The target was a bacterial PE-PGRS family protein, possibly a single domain of it: MITVNVKPGSKKGPLVQTHDDGTLTIYVPERAVDGKANEAVTKLLAAHLGVPKSRLELVSGATARVKRFRVTP

The starting binder was an antibody Fv: VH: QVQLVQSGAEVKKPGASVKVSCKAFGYNFKYQSIHWVRQAPGQGLEWVGWILGMDGVTNYAQKFQGRVTMTRDTSISTAYMELSRLRSDDTAVYYCARNSAPSAAFLIWGQGTMVTVSS VL: DIQMTQSPSSVSASVGDRVTIACRASESIDDYLNWYQQRPGKAPQLLIYAASSLQSGVPSRFSGSGSGTDFTLTINSLQPEDFATYYCQQGYSDPFTFGGGTKLEIK

Folding the sequences together gives this model.
Amino acid sequence: MITVNVKPGSKKGPLVQTHDDGTLTIYVPERAVDGKANEAVTKLLAAHLGVPKSRLELVSGATARVKRFRVTP
Amino acid sequence: QVQLVQSGAEVKKPGASVKVSCKAFGYNFKYQSIHWVRQAPGQGLEWVGWILGMDGVTNYAQKFQGRVTMTRDTSISTAYMELSRLRSDDTAVYYCARNSAPSAAFLIWGQGTMVTVSS
Amino acid sequence: DIQMTQSPSSVSASVGDRVTIACRASESIDDYLNWYQQRPGKAPQLLIYAASSLQSGVPSRFSGSGSGTDFTLTINSLQPEDFATYYCQQGYSDPFTFGGGTKLEIK
């Protein structure tokens, strides 16, 4: 499980910050209102981890700022 | 400074196994994958697999399924690749590499480990 | 698996020439195409990532183009240090396959 705090509509984005507690904060310029933020977050997380986007499964938080992902074989 | 340092050259007989190490410096090993790529003498580059530092999830190229095992020890920021039932055509330089965003490009490579399989 | 077909397999050229290397994916990889230079006895070095983005420290005579399935690396005004082997690699999905390589030799 990977816990991500999403900051949509951010001028800092695209950016991934890692934290000592094992969580990440992901900044994306896409706004949450038009639904593009989830795709941008998934793409940026996959690129950061070095795994294909198809190996990332959003487990919870589809409409929430805090999202949980799982990397599948 | 970000770097990957690999274990030294190995000479093995057919049927044996080899385990190559790749120690990471200068970044948070947990949040990135280590990829393994090999190159037989005079040949091209061949992707072997990846391991994610955080949870140890792996994916291997199909031709290595059942013969390769990738592991890691996060406490020493080290990835391992073990290849079993060695054949002479496994003779190659084995590289570890770290991805970089956004296109899964390999910016940082280890120095390579020559594995020679001969009778 | 995504097959990467690289052409030509070798090319002879002179210092100052313009060289174009092609790479074709068996299915769309969007812009997830990377180019590497490898000198004998050395690990590959990244030149171009995301089809057209120049890696820091790489001379501007290198450029990449394309998207989807067809990609090109161009080297303008070859220098002596450019004689090496070049590989494309897709980063779209595992296995992260490489092209067969293009050996660039001095004429």
């Amino acid at each position: 499980m990977i816990t991500v705090n999403v900051k949509p509509g951010s001028k800092k984005g695209p950016l991934v910050q890692t934290h000592d507690d094992g969580t990440l904060t992901i900044y994306v310029p896409e706004r949450a209102v038009d639904g593009k933020a989830n795709e941008a977050v998934t793409k940026l997380l996959a690129a950061h981890l070095g795994v294909p986007k198809s190996r990332l499964e959003l487990v919870s938080g589809a409409t929430a700022r805090v999202k949980r992902f799982r990397v599948t074989p | 400074q970000v770097q990957l340092v690999q274990s030294g050259a190995e000479v093995k007989k057919p049927g044996a196994s080899v385990k190559v190490s790749c120690k990471a410096f200068g970044y948070n090993f947990k949040y990135q994958s280590i990829h393994w790529v090999r190159q037989a003498p005079g040949q091209g580059l061949e992707w072997v697999g990846w391991i994610l530092g955080m949870d140890g999830v792996t994916n291997y190229a199909q031709k290595f399924q059942g013969r390769v095992t990738m592991t890691r020890d996060t406490s020493i920021s080290t990835a391992y690749m073990e290849l079993s039932r060695l054949r002479s055509d496994d003779t190659a330089v084995y590289y570890c590499a770290r991805n970089s965003a956004p296109s899964a490009a390999f910016l940082i490579w280890g120095q390579g480990t020559m594995v020679t399989v001969s009778s | 698996d995504i097959q990467m077909t690289q052409s030509p397999s070798s090319v002879s050229a002179s210092v100052g020439d313009r060289v174009t290397i092609a790479c074709r994916a068996s299915e769309s990889i969007d812009d997830y195409l990377n180019w590497y230079q490898q000198r004998p006895g050395k690990a590959p070095q990244l030149l171009i990532y995301a089809a057209s983005s120049l890696q820091s420290g790489v001379p501007s005579r290198f450029s990449g183009s394309g998207s989807g399935t067809d990609f090109t690396l161009t080297i303008n005004s070859l220098q002596p240090e450019d004689f090496a082997t070049y590989y494309c690699q897709q980063g779209y999905s595992d296995p992260f396959t490489f092209g067969g390589g293009t050996k660039l030799e001095i004429k």

Every structure and binding effect described here was predicted by computation, not measured. Residues are numbered sequentially along each chain, not by an antibody scheme.

The site centred on a target helix ending in A47, H48 and L49, and the following loop of G50, V51 and P52. Heavy-chain S33, H35 and N99 hydrogen-bonded to the backbone there, while heavy-chain W50 and L52 covered a nonpolar patch extending to target V71. Heavy-chain Y31 lay against target T18, G22 and L24, and the light chain met target P52 and R55.

## Heavy-chain Y31->N and S33->Q

The heavy-chain Y31->N, S33->Q mutant was predicted to bind far less avidly than the starting design. In CDR-H1, Y31 had hydrogen-bonded to the backbone of target H19 and G22, and S33 to that of L49 and G50. The variant could not be placed reliably, and neither mutation could be blamed individually.

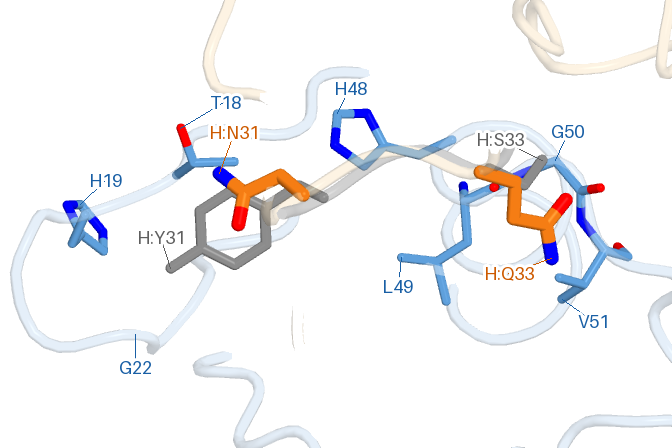
Heavy-chain Y31->N and S33->Q laid onto the earlier pose near target T18, G22, L49 and G50, with old side chains gray, new ones orange and target residues blue. Each close-up shows one of several predicted models, with close polar atoms joined by dashes; the text follows the consensus of the predictions, so the two can differ.

## Heavy-chain M54->Q

With heavy-chain M54->Q, predicted affinity stayed about the same. This CDR-H2 residue traded nonpolar contact with target I2 for a hydrogen bond to the backbone of target M1, apparently an even exchange. Methionine was retained.

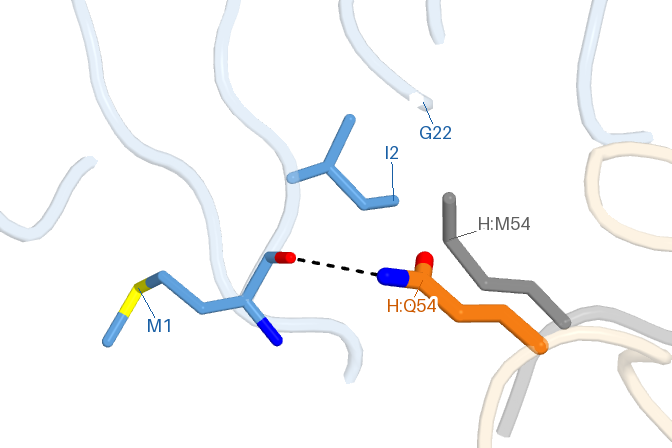
Heavy-chain M54->Q beside target M1 and I2.

## Light-chain D94->E

Owing to light-chain D94->E, the modelled complex weakened. D94, in CDR-L3, had rested against target P52 and formed a salt bridge with R55. The new pose was uncertain, but glutamate keeps the charge and adds a methylene, so side-chain length probably mattered.

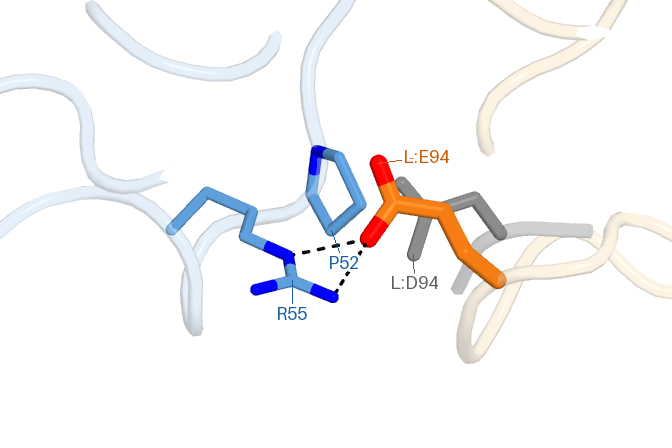
Light-chain D94->E beside target P52 and R55.

## Light-chain D94->Y

In the light-chain D94->Y variant, computed binding was weaker than in the running best. No dependable pose emerged, but a bulky, neutral tyrosine could not have preserved the salt bridge to target R55. Aspartate stayed.

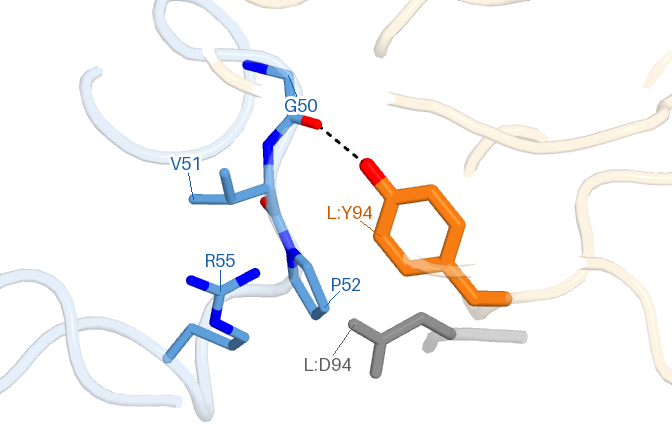
Light-chain D94->Y near target G50, V51, P52 and R55.

## Heavy-chain A101->G and light-chain Y32->G

Heavy-chain A101->G and light-chain Y32->G, when placed in the running best, shifted predicted binding very unfavorably. A101 in CDR-H3 had only grazed target A47, as Y32 in CDR-L1 had grazed target K43. Such faint contacts did not explain the loss, and the new pose was unresolved. The glycines may have made the loops too flexible.

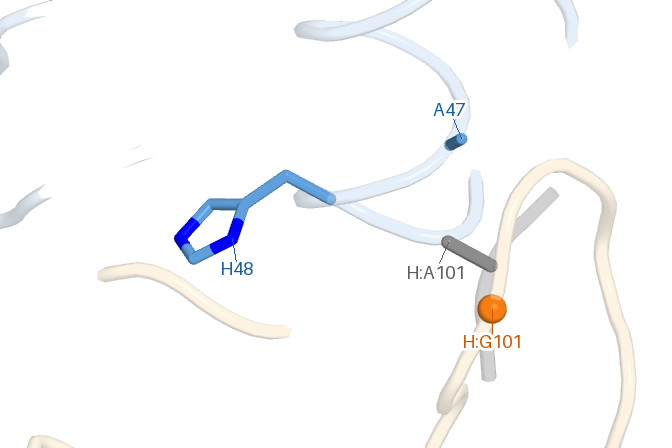
Heavy-chain A101->G near target A47 and H48.

## Heavy-chain L52->R

Under heavy-chain L52->R, predicted affinity moved sharply downward. The CDR-H2 leucine had nestled against target L49 and V71. The variant had no trustworthy pose, but that hydrophobic patch probably could not accommodate a long, charged side chain.

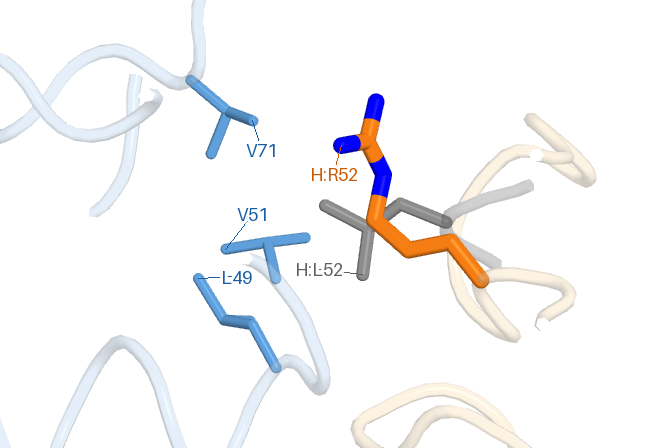
Heavy-chain L52->R beside target L49, V51 and V71.

## Heavy-chain S100->G and A104->L

The heavy-chain S100->G, A104->L mutant was expected to bind more avidly than the running best, which it replaced. Neither CDR-H3 position had touched the target consistently. G100 still did not, but L104 reached target G50, V51 and P52. This added nonpolar contact was a plausible cause, although the mutations were never tested apart.

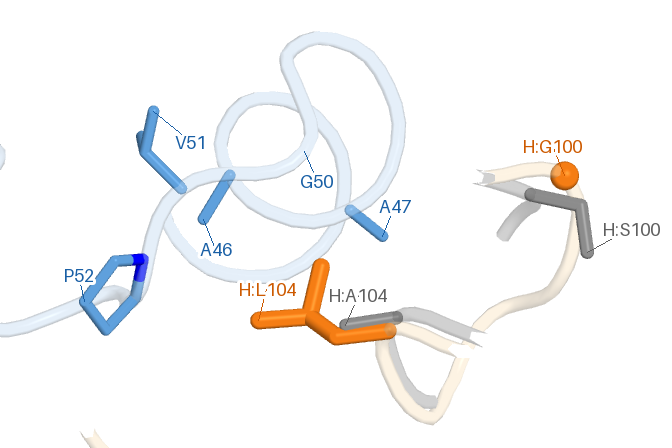
Heavy-chain S100->G and A104->L with target A47, G50, V51 and P52.

## Heavy-chain S33->W and light-chain D94->Y

With heavy-chain S33->W and light-chain D94->Y, predicted affinity decreased greatly, and no reliable pose remained. The tyrosine, which removed the charge paired with target R55, had already been unfavorable alone. Tryptophan may have added crowding where the small serine had bonded to the backbone of target L49 and G50.

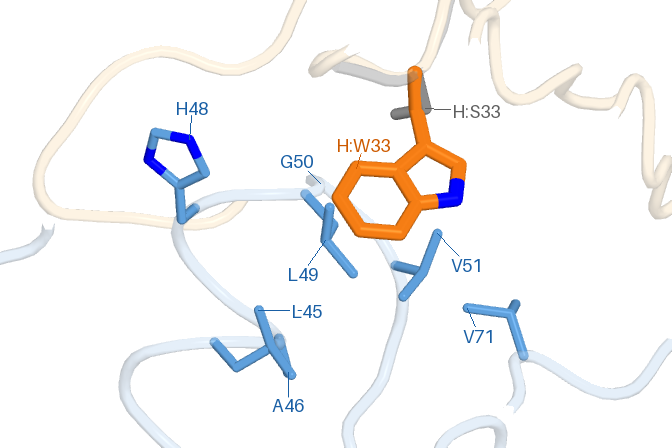
Heavy-chain S33->W laid onto the earlier pose near target H48, L49, G50 and V51.

## Heavy-chain L52->N

Owing to heavy-chain L52->N, the modelled complex weakened severely, and its geometry became uncertain. Asparagine is close to leucine in size, but polar. Taken with the arginine result, this suggested that target L49 and V71 needed a hydrophobic partner.

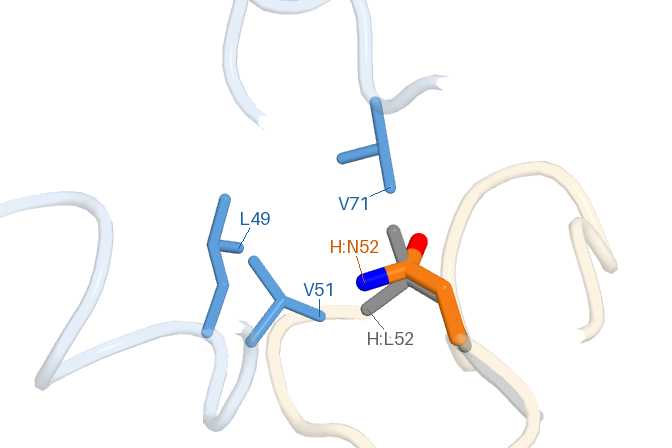
Heavy-chain L52->N beside target L49, V51 and V71.

## Heavy-chain Y31->D and light-chain F96->Y

In the variant with heavy-chain Y31->D and light-chain F96->Y, predicted binding was much weaker than in the running best. D31 still touched target T18, but lost tyrosine's contacts with G22 and L24, including the backbone hydrogen bond. In CDR-L3, Y96 met target P52 as phenylalanine had. The lost contacts, the new charge or the added hydroxyl could each have contributed.

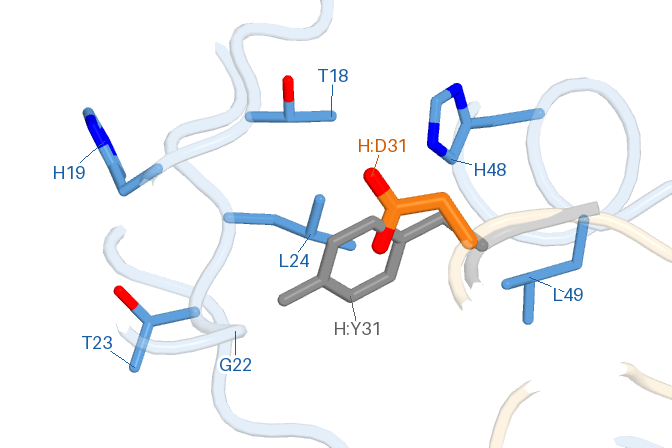
Heavy-chain Y31->D near target T18, G22 and L24.

## Heavy-chain Y31->H and light-chain S93->V

Heavy-chain Y31->H and light-chain S93->V, when placed in the running best, left computed binding about where it was. H31 lost target L24 but kept T18 and the hydrogen bond to G22, hinting that L24 was dispensable. In CDR-L3, serine had brushed target P52, and valine brushed both P52 and S54. Neither mutation was kept.

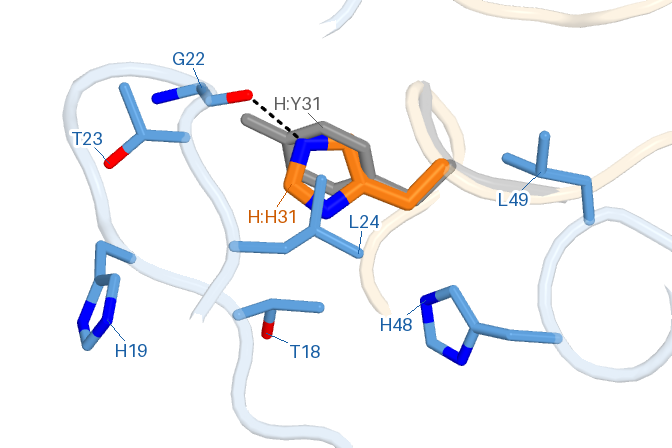
Heavy-chain Y31->H near target T18, G22 and L24.

## Heavy-chain Y31->Q

Under heavy-chain Y31->Q, predicted affinity moved upward, and the variant became the running best. Glutamine gave up the ring's packing against target G22 and L24, but still touched T18 and bonded to the G22 backbone. It also gained a hydrogen bond to target H48. Its flexible amide, both donor and acceptor, probably suited these polar partners better.

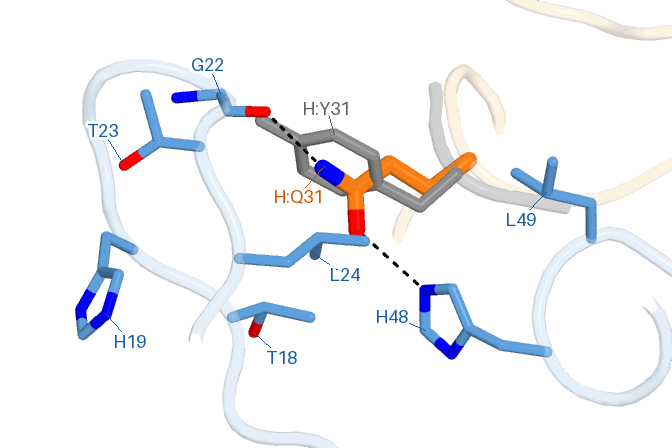
Heavy-chain Y31->Q near target T18, G22, L24 and H48.

## Heavy-chain N99->K

The heavy-chain N99->K mutant was predicted to bind less avidly than the running best. Lysine touched target G50 as asparagine had, but heavy-chain L104 lost target V51 and P52. The longer, charged side chain may have displaced CDR-H3, at a cost that a new contact between heavy-chain V57 and target V71 did not repay.

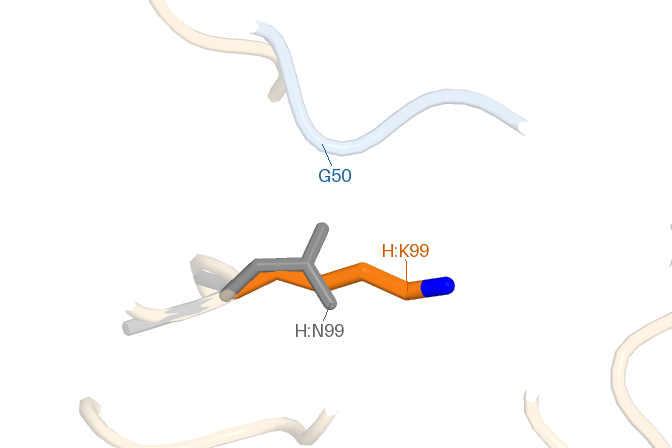
Heavy-chain N99->K beside target G50.

## Heavy-chain P102->R

With heavy-chain P102->R, expected affinity more or less stayed put. The CDR-H3 proline had made no lasting contact, and arginine only skimmed target A47, which suggested a peripheral position. Proline was retained.

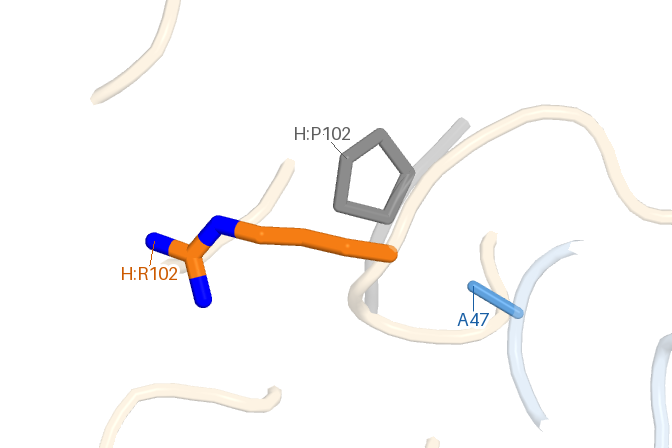
Heavy-chain P102->R near target A47.

## Heavy-chain S33->A

Owing to heavy-chain S33->A, the modelled complex strengthened, and the mutation was carried forward. Alanine kept the backbone-to-backbone hydrogen bond with target L49, but lost serine's other bonds to L49 and G50 and its packing against G50. The contacts alone did not explain the gain. Perhaps stripping water from the serine hydroxyl had cost more than its bonds returned.

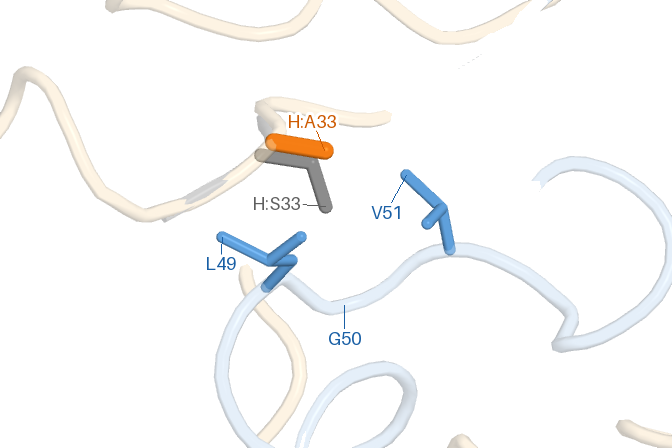
Heavy-chain S33->A beside target L49, G50 and V51.

## Heavy-chain P102->R and light-chain G91->A

Heavy-chain P102->R and light-chain G91->A, when placed in the running best, left predicted binding essentially unchanged. Where proline had grazed target A47, R102 hydrogen-bonded to the backbone of target P14. Position 91 in CDR-L3 had no steady contact before or after. Heavy-chain L104 shifted from target P52 to A47, heavy-chain N99 bonded to the target H48 backbone, and light-chain D94 met target P52. The extra contacts brought no clear benefit, and neither mutation was kept.

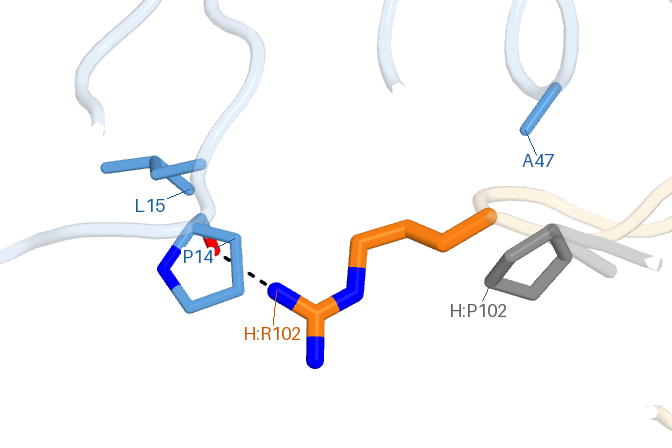
Heavy-chain P102->R near target P14, L15 and A47, with the old binder laid onto the new pose.

## Heavy-chain Q32->L and light-chain F96->Y

Under heavy-chain Q32->L and light-chain F96->Y, computed affinity moved steeply downward. Q32 in CDR-H1 had hydrogen-bonded to the backbone of target H48, whereas leucine merely brushed H48 and L49. Y96 stayed against target P52, which gained contact with light-chain D94 and lost heavy-chain L104. The missing hydrogen bond may have mattered, but both variants carrying F96->Y fared badly, so either mutation could have been responsible.

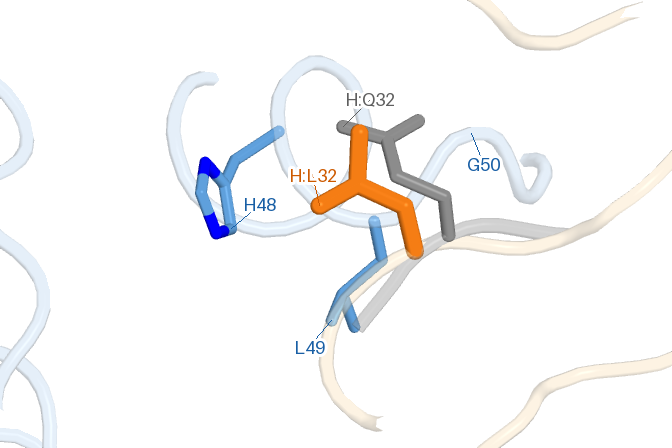
Heavy-chain Q32->L beside target H48, L49 and G50.

## The overall best

The best design carried heavy-chain Y31->Q, S33->A, S100->G and A104->L, and was predicted to bind far better than the start, with a confidently modelled interface: VH: QVQLVQSGAEVKKPGASVKVSCKAFGYNFKQQAIHWVRQAPGQGLEWVGWILGMDGVTNYAQKFQGRVTMTRDTSISTAYMELSRLRSDDTAVYYCARNGAPSLAFLIWGQGTMVTVSS VL: DIQMTQSPSSVSASVGDRVTIACRASESIDDYLNWYQQRPGKAPQLLIYAASSLQSGVPSRFSGSGSGTDFTLTINSLQPEDFATYYCQQGYSDPFTFGGGTKLEIK

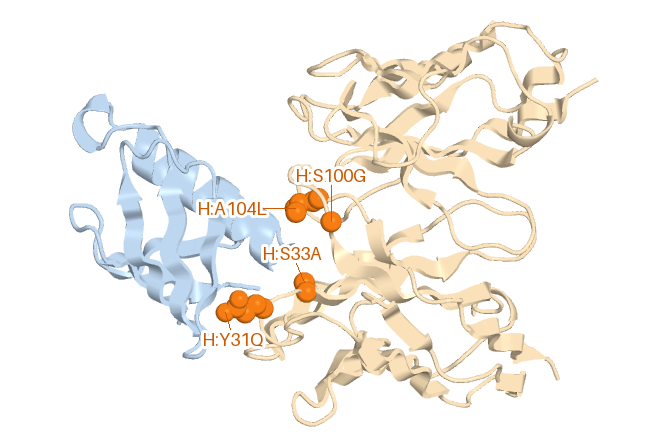
The whole final complex, with the target pale blue, the binder pale orange and side chains that differ from the start as orange spheres.

## What this target wants

The predictions favored hydrogen bonds to the target backbone from A47 to G50, supplied by heavy-chain Q32, H35, N99 and the backbone of A33. Heavy-chain position 31 did best with glutamine bridging target G22 and H48, and position 33 with a small, nonpolar side chain.

They also favored hydrophobic cover over target L49, V51, P52 and V71, from heavy-chain W50, L52 and L104 (introduced alongside G100) and light-chain F96. Opposite target R55, aspartate was preferred at light-chain 94 over glutamate or tyrosine. Heavy-chain 54 and 102 tolerated the polar replacements tried.

The predictions argued against polar or charged residues at heavy-chain 52 and lysine at heavy-chain 99. Paired mutations gave less certain warnings against larger residues at heavy-chain 33, asparagine or aspartate at heavy-chain 31, leucine at heavy-chain 32, tyrosine at light-chain 96, and glycines at heavy-chain 101 and light-chain 32.